Design review of a nanobody against small nuclear ribonucleoprotein Sm D2

Target, Sm D2 from Fagaceae: MEEDVVKNEEEEFNTGPLSVLMMSVKNNTQVLINCRNNKKLLGRVRAFDRHCNMVLENVREMWTEVPKTGKGKKKAHPVNKDRFISKMFLRGDSVIIVLRNPK

Starting nanobody: QVQLQESGGGLVQAGGSLRLSCAASGTISRFFVMGWYRQAPGKERELVAGIFRDGSTTYADSVKSRFTISRDNAKNTVYLQMNSLKPEDTAVYYCAAIPYSRDEDDYWGQGTQVTVSS

The site covered the target's strands around Lys40, Leu42, Arg60, Met62 and Asp82, and extended to loops around Gln30 and Pro102. All three CDRs and several framework residues met it. Numbering is sequential along each chain rather than by an antibody scheme, and all substitutions were in the binder. Every structure and outcome here was predicted, and none was measured.

The first mutant combined Phe52→Tyr and Thr58→Tyr in CDR2 with Arg102→Asp in CDR3. Phe52 had rested on target Leu42 and Arg60, while Thr58 hydrogen-bonded to target Gln30 and the Arg102 backbone to target Asn38. The bottom line was far poorer predicted binding. No reliable binding mode emerged, so the cause stayed open.

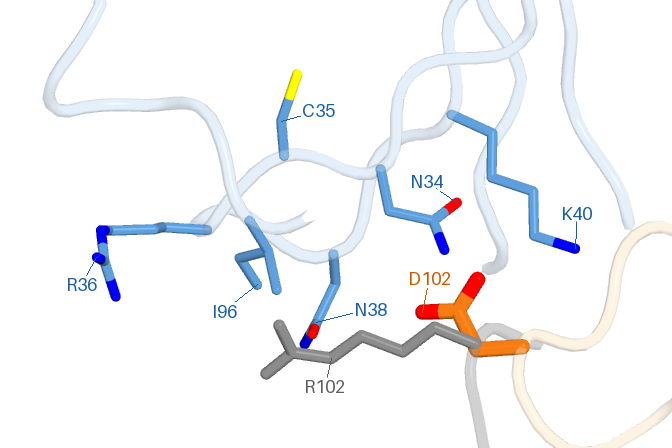
Arg102→Asp near target Asn34, Asn38 and Lys40, with the old side chain gray, the new one orange and target residues blue. Only one of the repeated predictions is pictured each time, with dashes for its possible hydrogen bonds; only those that persist from model to model count as bonds in the text.

Next came Asp54→Ser in CDR2, with Pro99→Ala and Ser101→Arg in CDR3. Asp54 had formed a salt bridge with target Arg60 but sat near target Asp82, and the other two made backbone hydrogen bonds to target Lys40. Introduced together, the substitutions improved predicted affinity, and this mutant became the current lead. Ser54 hydrogen-bonded to Asp82, Ala99 kept its backbone bond, and Arg101 lay against target Thr64. Binder Phe52 gained target Met62 and Asp82, while binder Phe32 lost much of its packing. Relief of repulsion between the two aspartates plausibly helped, although no substitution was tested alone.

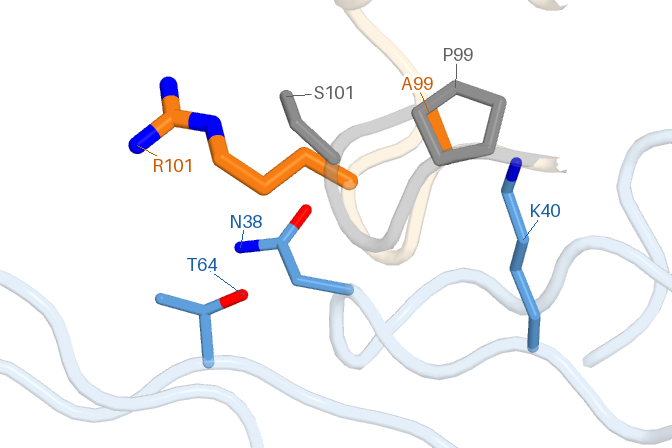
Ser101→Arg and Pro99→Ala with target Asn38, Lys40 and Thr64.

Phe31→Val in CDR1 was tried with Phe52→Tyr and Arg102→Lys. The Phe31 backbone had bonded to target Asn80, Phe52 covered target Arg60, Met62 and Asp82, and Arg102 engaged target Asn34 and Asn38. With these changes, the modelled interaction was severely undermined. The nanobody could not be placed with confidence, and no single substitution could be blamed.

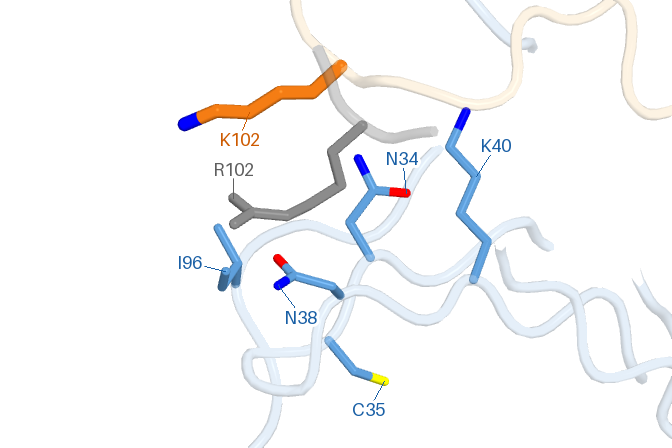
Arg102→Lys, laid onto the lead's pose, with target Asn34, Asn38 and Ile96.

Asp106→Tyr changed a CDR3 residue that touched target Pro102 and hydrogen-bonded to the backbone of target Lys103. Against the current lead, it was predicted to bind far worse. No dependable complex resulted. A short carboxylate probably suited this chain end, where a bulky ring could not easily make the same bond.

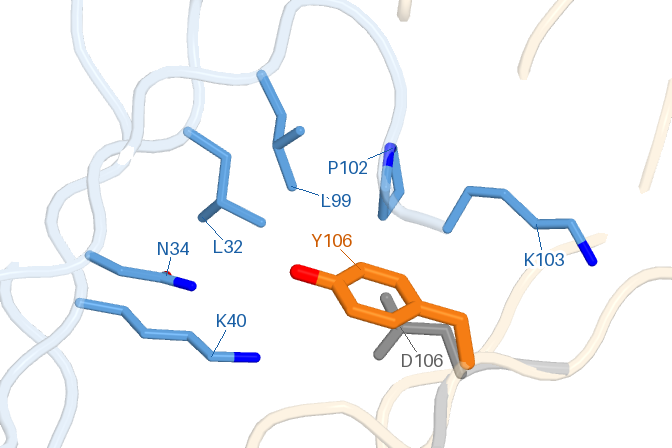
Asp106→Tyr, laid onto the lead's pose, with target Lys40, Pro102 and Lys103.

Ser54→Ala altered the CDR2 serine whose side chain and backbone both bonded to target Asp82. The prediction marked it as strongly affinity-reducing, with no settled pose. Since alanine lacks only the hydroxyl, a polar group here appeared important, most likely as a donor to the target carboxylate.

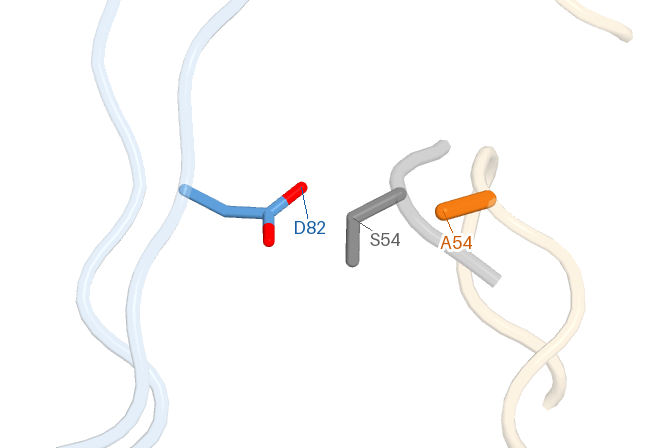
Ser54→Ala beside target Asp82.

Tyr100→Phe changed the CDR3 ring that lay against target Met62, Asn80, Lys81 and Asp82 and hydrogen-bonded to that aspartate. The upshot was much poorer predicted binding. The new contacts could not be established, but the hydroxyl seemed to matter, whether through that bond or by suiting the ring to polar surroundings.

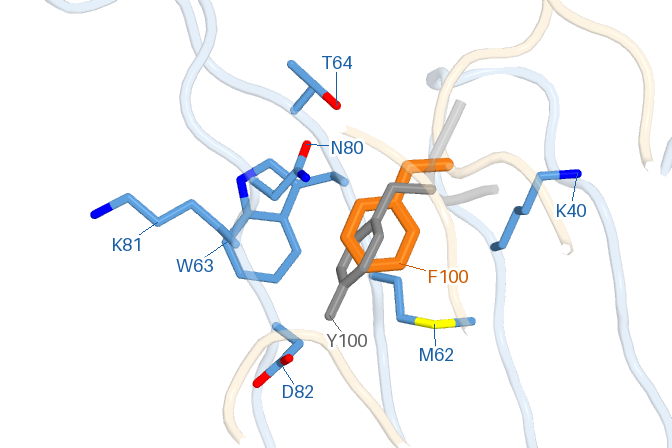
Tyr100→Phe with target Met62, Asn80, Lys81 and Asp82.

Thr58→Asp, Tyr100→Arg and Arg101→Gly replaced, respectively, the hydrogen-bond partner of target Gln30, the ring on target Met62 and the side chain on target Thr64. Once introduced, they left predicted affinity badly compromised. The pose was uncertain, though lost ring packing and a more flexible CDR3 were possible causes.

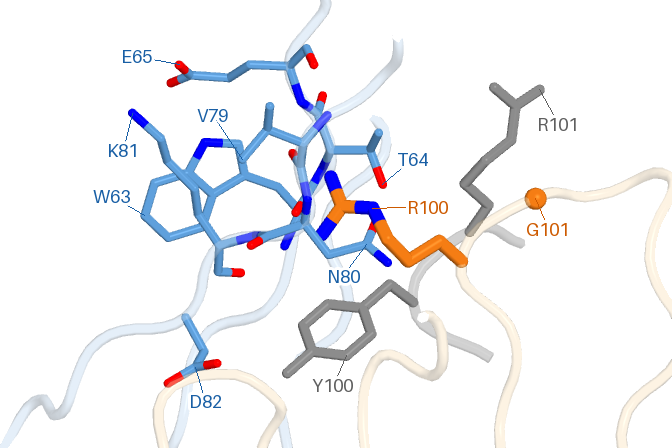
Tyr100→Arg and Arg101→Gly, laid onto the lead's pose, with target Trp63, Thr64, Asn80 and Asp82.

Another mutant joined Ser54→Asn, Ile98→Phe and Tyr100→Phe. Ser54 and Tyr100 had both bonded to target Asp82, and Ile98 in CDR3 touched target Pro102. The set greatly weakened the computed interaction, leaving no credible pose. Tyr100→Phe had been damaging alone, so little could be learned about the other two.

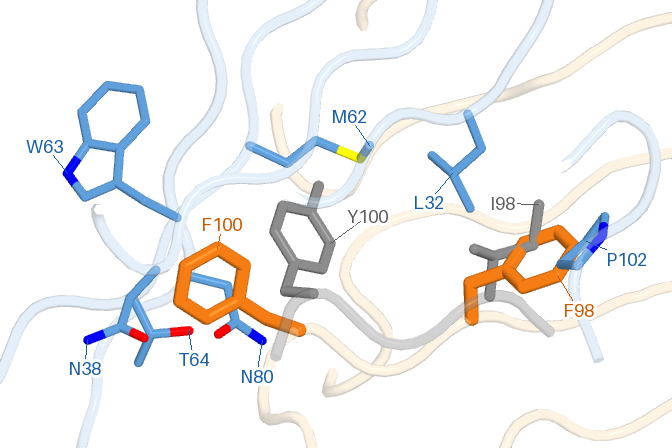
Tyr100→Phe and Ile98→Phe, laid onto the lead's pose, with target Leu32, Met62, Asn80 and Pro102.

Phe31→Leu and Phe52→Tyr were combined with Thr57→Asp in CDR2. Phe31 had made its backbone bond to target Asn80, Phe52 sat on the patch around target Met62, and Thr57 only grazed target Arg60. Relative to the current lead, predicted binding was far worse. There were no trustworthy contacts to explain the drop.

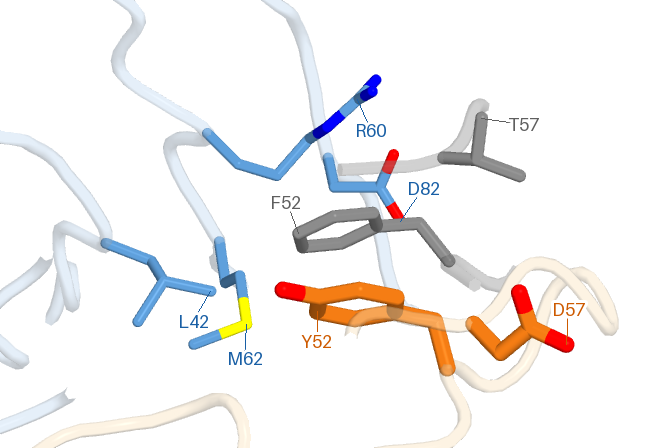
Phe52→Tyr and Thr57→Asp with target Leu42, Arg60, Met62 and Asp82.

Ala99→Glu, Tyr100→His and Asp106→Tyr all fell in CDR3, where the old residues had met target Lys40, the Met62 patch, and Pro102 and Lys103, respectively. The combination was predicted to be sharply affinity-reducing. Its binding mode was unresolved, and Asp106→Tyr, already harmful alone, may have been enough to account for the loss.

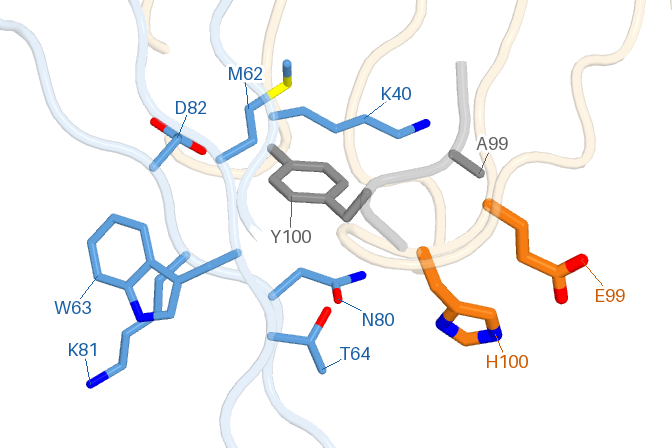
Tyr100→His and Ala99→Glu, laid onto the lead's pose, with target Lys40, Met62, Asn80 and Asp82.

Ser56→Phe and Tyr59→Arg in CDR2 came with Arg101→Met. Ser56 had hydrogen-bonded to target Arg60 and the Tyr59 backbone to target Arg44, while Arg101 touched target Thr64. The net result was far poorer modelled binding, without a convincing pose. Phenylalanine cannot make the serine's side-chain bond, and a new arginine near target Arg44 might have been repelled, but neither effect was isolated.

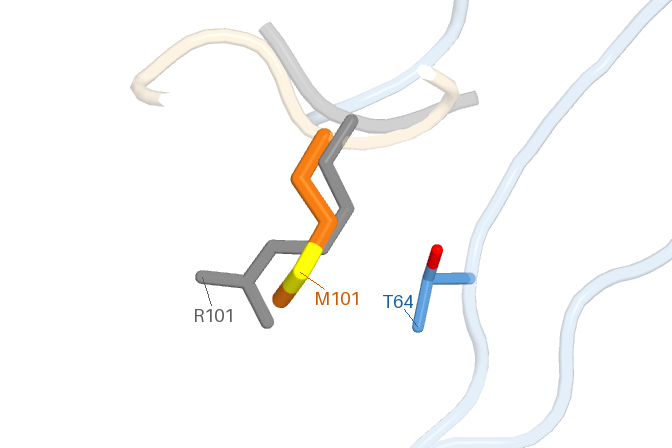
Arg101→Met beside target Thr64.

Tyr100→Met put a flexible, nonpolar chain in place of the ring that contacted target Met62, Asn80, Lys81 and Asp82. In the binder, it gave a heavily compromised predicted affinity. No clear complex emerged. As with phenylalanine, hydrophobic character alone seemed insufficient here.

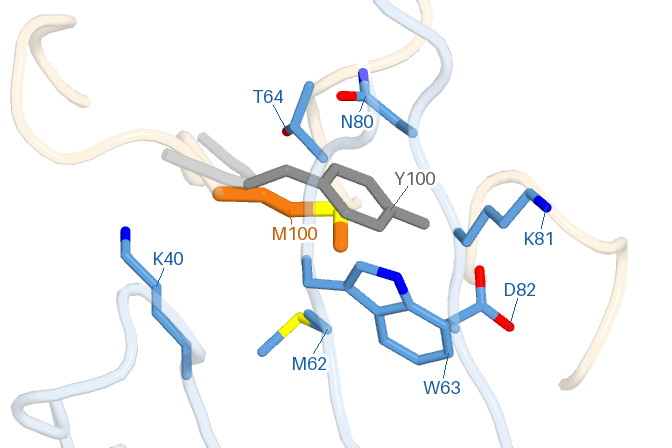
Tyr100→Met, laid onto the lead's pose, with target Met62, Asn80, Lys81 and Asp82.

Arg53→Ser shortened a CDR2 residue that had leaned on target Asn80. Due to this substitution, the predicted interaction was reinforced, and the mutant became the current lead. Ser53 only brushed target Asn80 and Asp82. Binder Tyr100 gained target Trp63 while losing target Lys81 and its hydrogen bond to Asp82, so that bond was apparently dispensable in this setting. Removing a long, charged side chain may have let the loops settle, but the contacts did not clearly explain the gain.

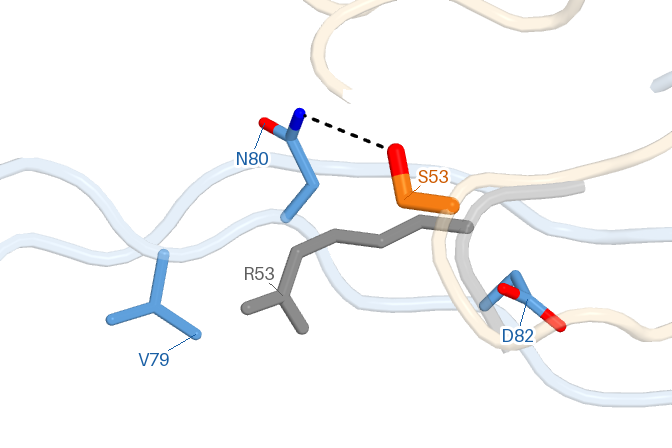
Arg53→Ser with target Val79, Asn80 and Asp82.

Phe52→Tyr was then combined with Arg102→Gly and Asp106→Thr. Phe52 had covered target Arg60, Met62 and Asp82, Arg102 met target Asn34, Asn38 and Ile96, and Asp106 held target Pro102 and Lys103. Compared with the current lead, computed binding was far worse. Tyr52 kept the same neighbours, but the pose shifted, with the Gly102 backbone bonding to target Lys40 and Thr106 to target Asn101. Binder Glu44 lost its salt bridge to target Arg100. Losing the two CDR3 side chains may have let the nanobody slip, though the tyrosine could also have contributed.

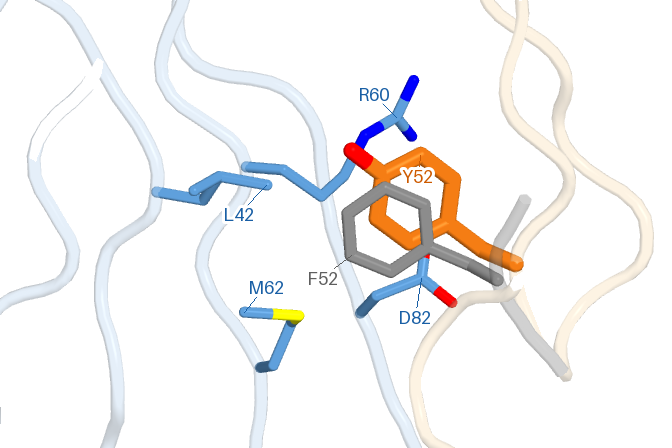
Phe52→Tyr with target Leu42, Arg60, Met62 and Asp82.

Phe31→Leu, Phe52→Trp and Tyr100→Val changed an aromatic residue in each CDR. Phe31 had bonded through its backbone to target Asn80, and the other two shared target Met62, with Tyr100 also on target Trp63 and Asn80. Overall, predicted binding was much poorer. No pose could be trusted, but enlarging one ring and removing another plausibly spoiled the fit around Met62.

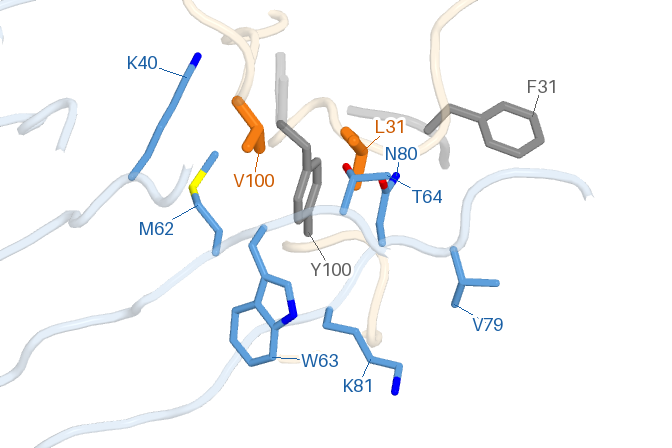
Tyr100→Val and Phe31→Leu, laid onto the lead's pose, with target Met62, Trp63 and Asn80.

Ala99→Arg, Arg101→Gly and Arg102→Gly altered CDR3 residues that had met target Lys40, Thr64 and the surface around Asn38, respectively. Introduced together, they greatly reduced expected affinity and left the placement uncertain. Adjacent glycines may have loosened the loop, and Arg99 would have brought positive charge near target Lys40.

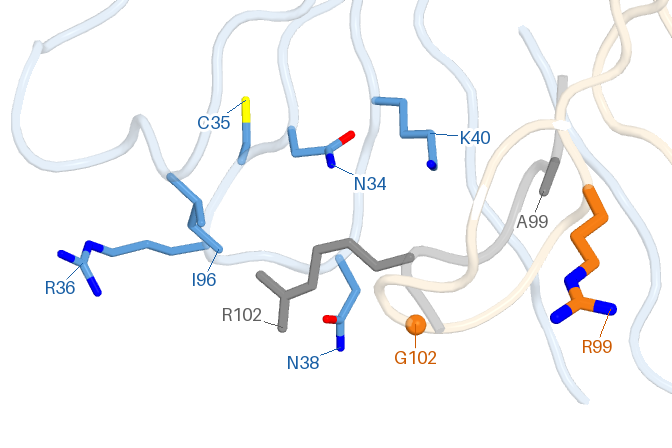
Arg102→Gly and Ala99→Arg with target Asn34, Asn38, Lys40 and Ile96.

Phe52→Trp, on its own, enlarged the ring on target Arg60, Met62 and Asp82. As a result, the modelled interaction was severely undermined. Trp52 kept those partners and added target Leu42, and binder Asp106 gained a salt bridge to target Lys40. However, binder Val33 left Met62, and binder Ser56 lost its bond to Arg60. The larger ring probably displaced its neighbours at a cost the new contacts did not repay.

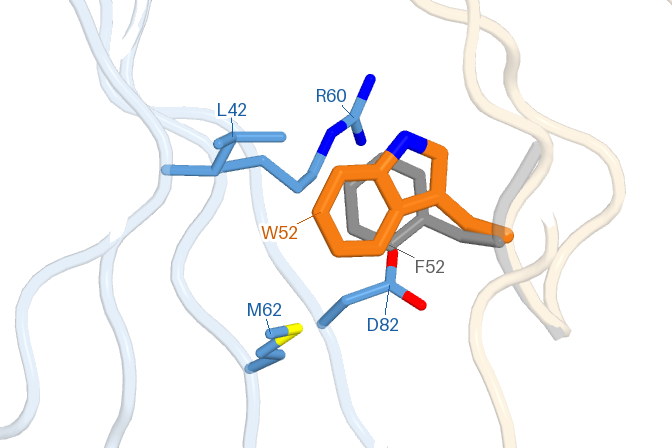
Phe52→Trp with target Leu42, Arg60, Met62 and Asp82.

Val33→Glu in CDR1 was tried with Tyr100→Pro and Arg101→Gly. Val33 and Tyr100 had both touched target Met62, and Arg101 target Thr64. The prediction classed the set as strongly affinity-reducing. In a shifted pose, Glu33 and Pro100 made only glancing contact, and the Gly101 backbone bonded to target Lys40. Poorer packing around Met62 was a likely cause, even though binder Phe32 moved onto it.

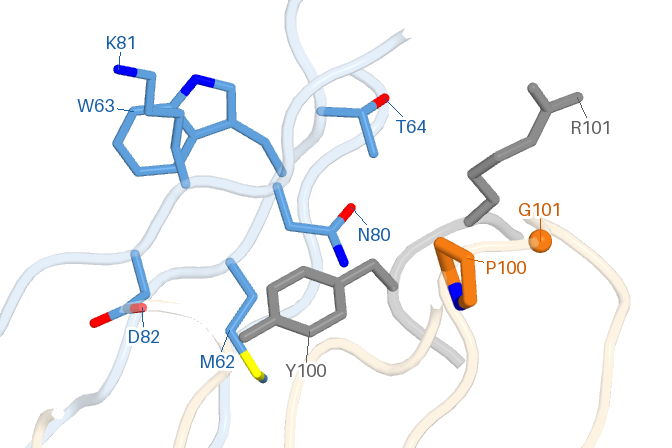
Tyr100→Pro and Arg101→Gly with target Met62, Trp63, Thr64 and Asn80.

The best design carried Arg53→Ser, Asp54→Ser, Pro99→Ala and Ser101→Arg. It was predicted to bind far better than the start, with moderate confidence in its interface.

Final nanobody: QVQLQESGGGLVQAGGSLRLSCAASGTISRFFVMGWYRQAPGKERELVAGIFSSGSTTYADSVKSRFTISRDNAKNTVYLQMNSLKPEDTAVYYCAAIAYRRDEDDYWGQGTQVTVSS

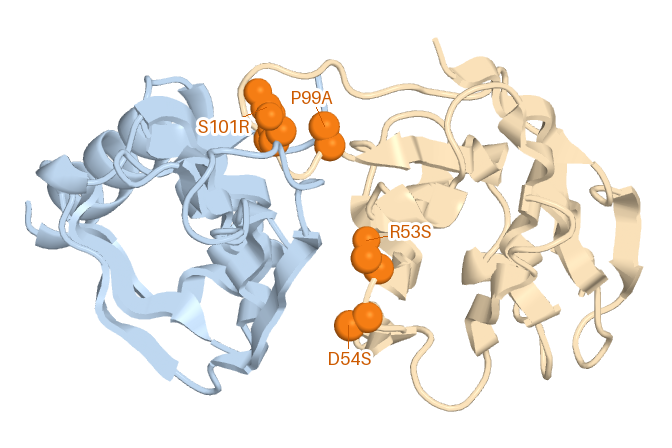
The whole final complex, with the target pale blue, the binder pale orange and the side chains that differ from the start as orange spheres.

The predictions favored a binder built around target Met62 and Asp82, with phenylalanine at binder position 52, tyrosine at 100, a small residue at 53 and a serine hydroxyl at 54. They also favored binder Asp106 against the end of the target chain. Single substitutions supported each of these choices. Binder Ala99, Arg101 and Arg102 extended the interface, but were only ever changed in combinations. The predictions argued against tryptophan at 52, alanine at 54, tyrosine at 106 and every replacement tried for Tyr100, even phenylalanine. Tyrosine at 52 and glycine at 101 or 102 appeared only in poorly predicted combinations, which made them suspect without establishing their individual cost.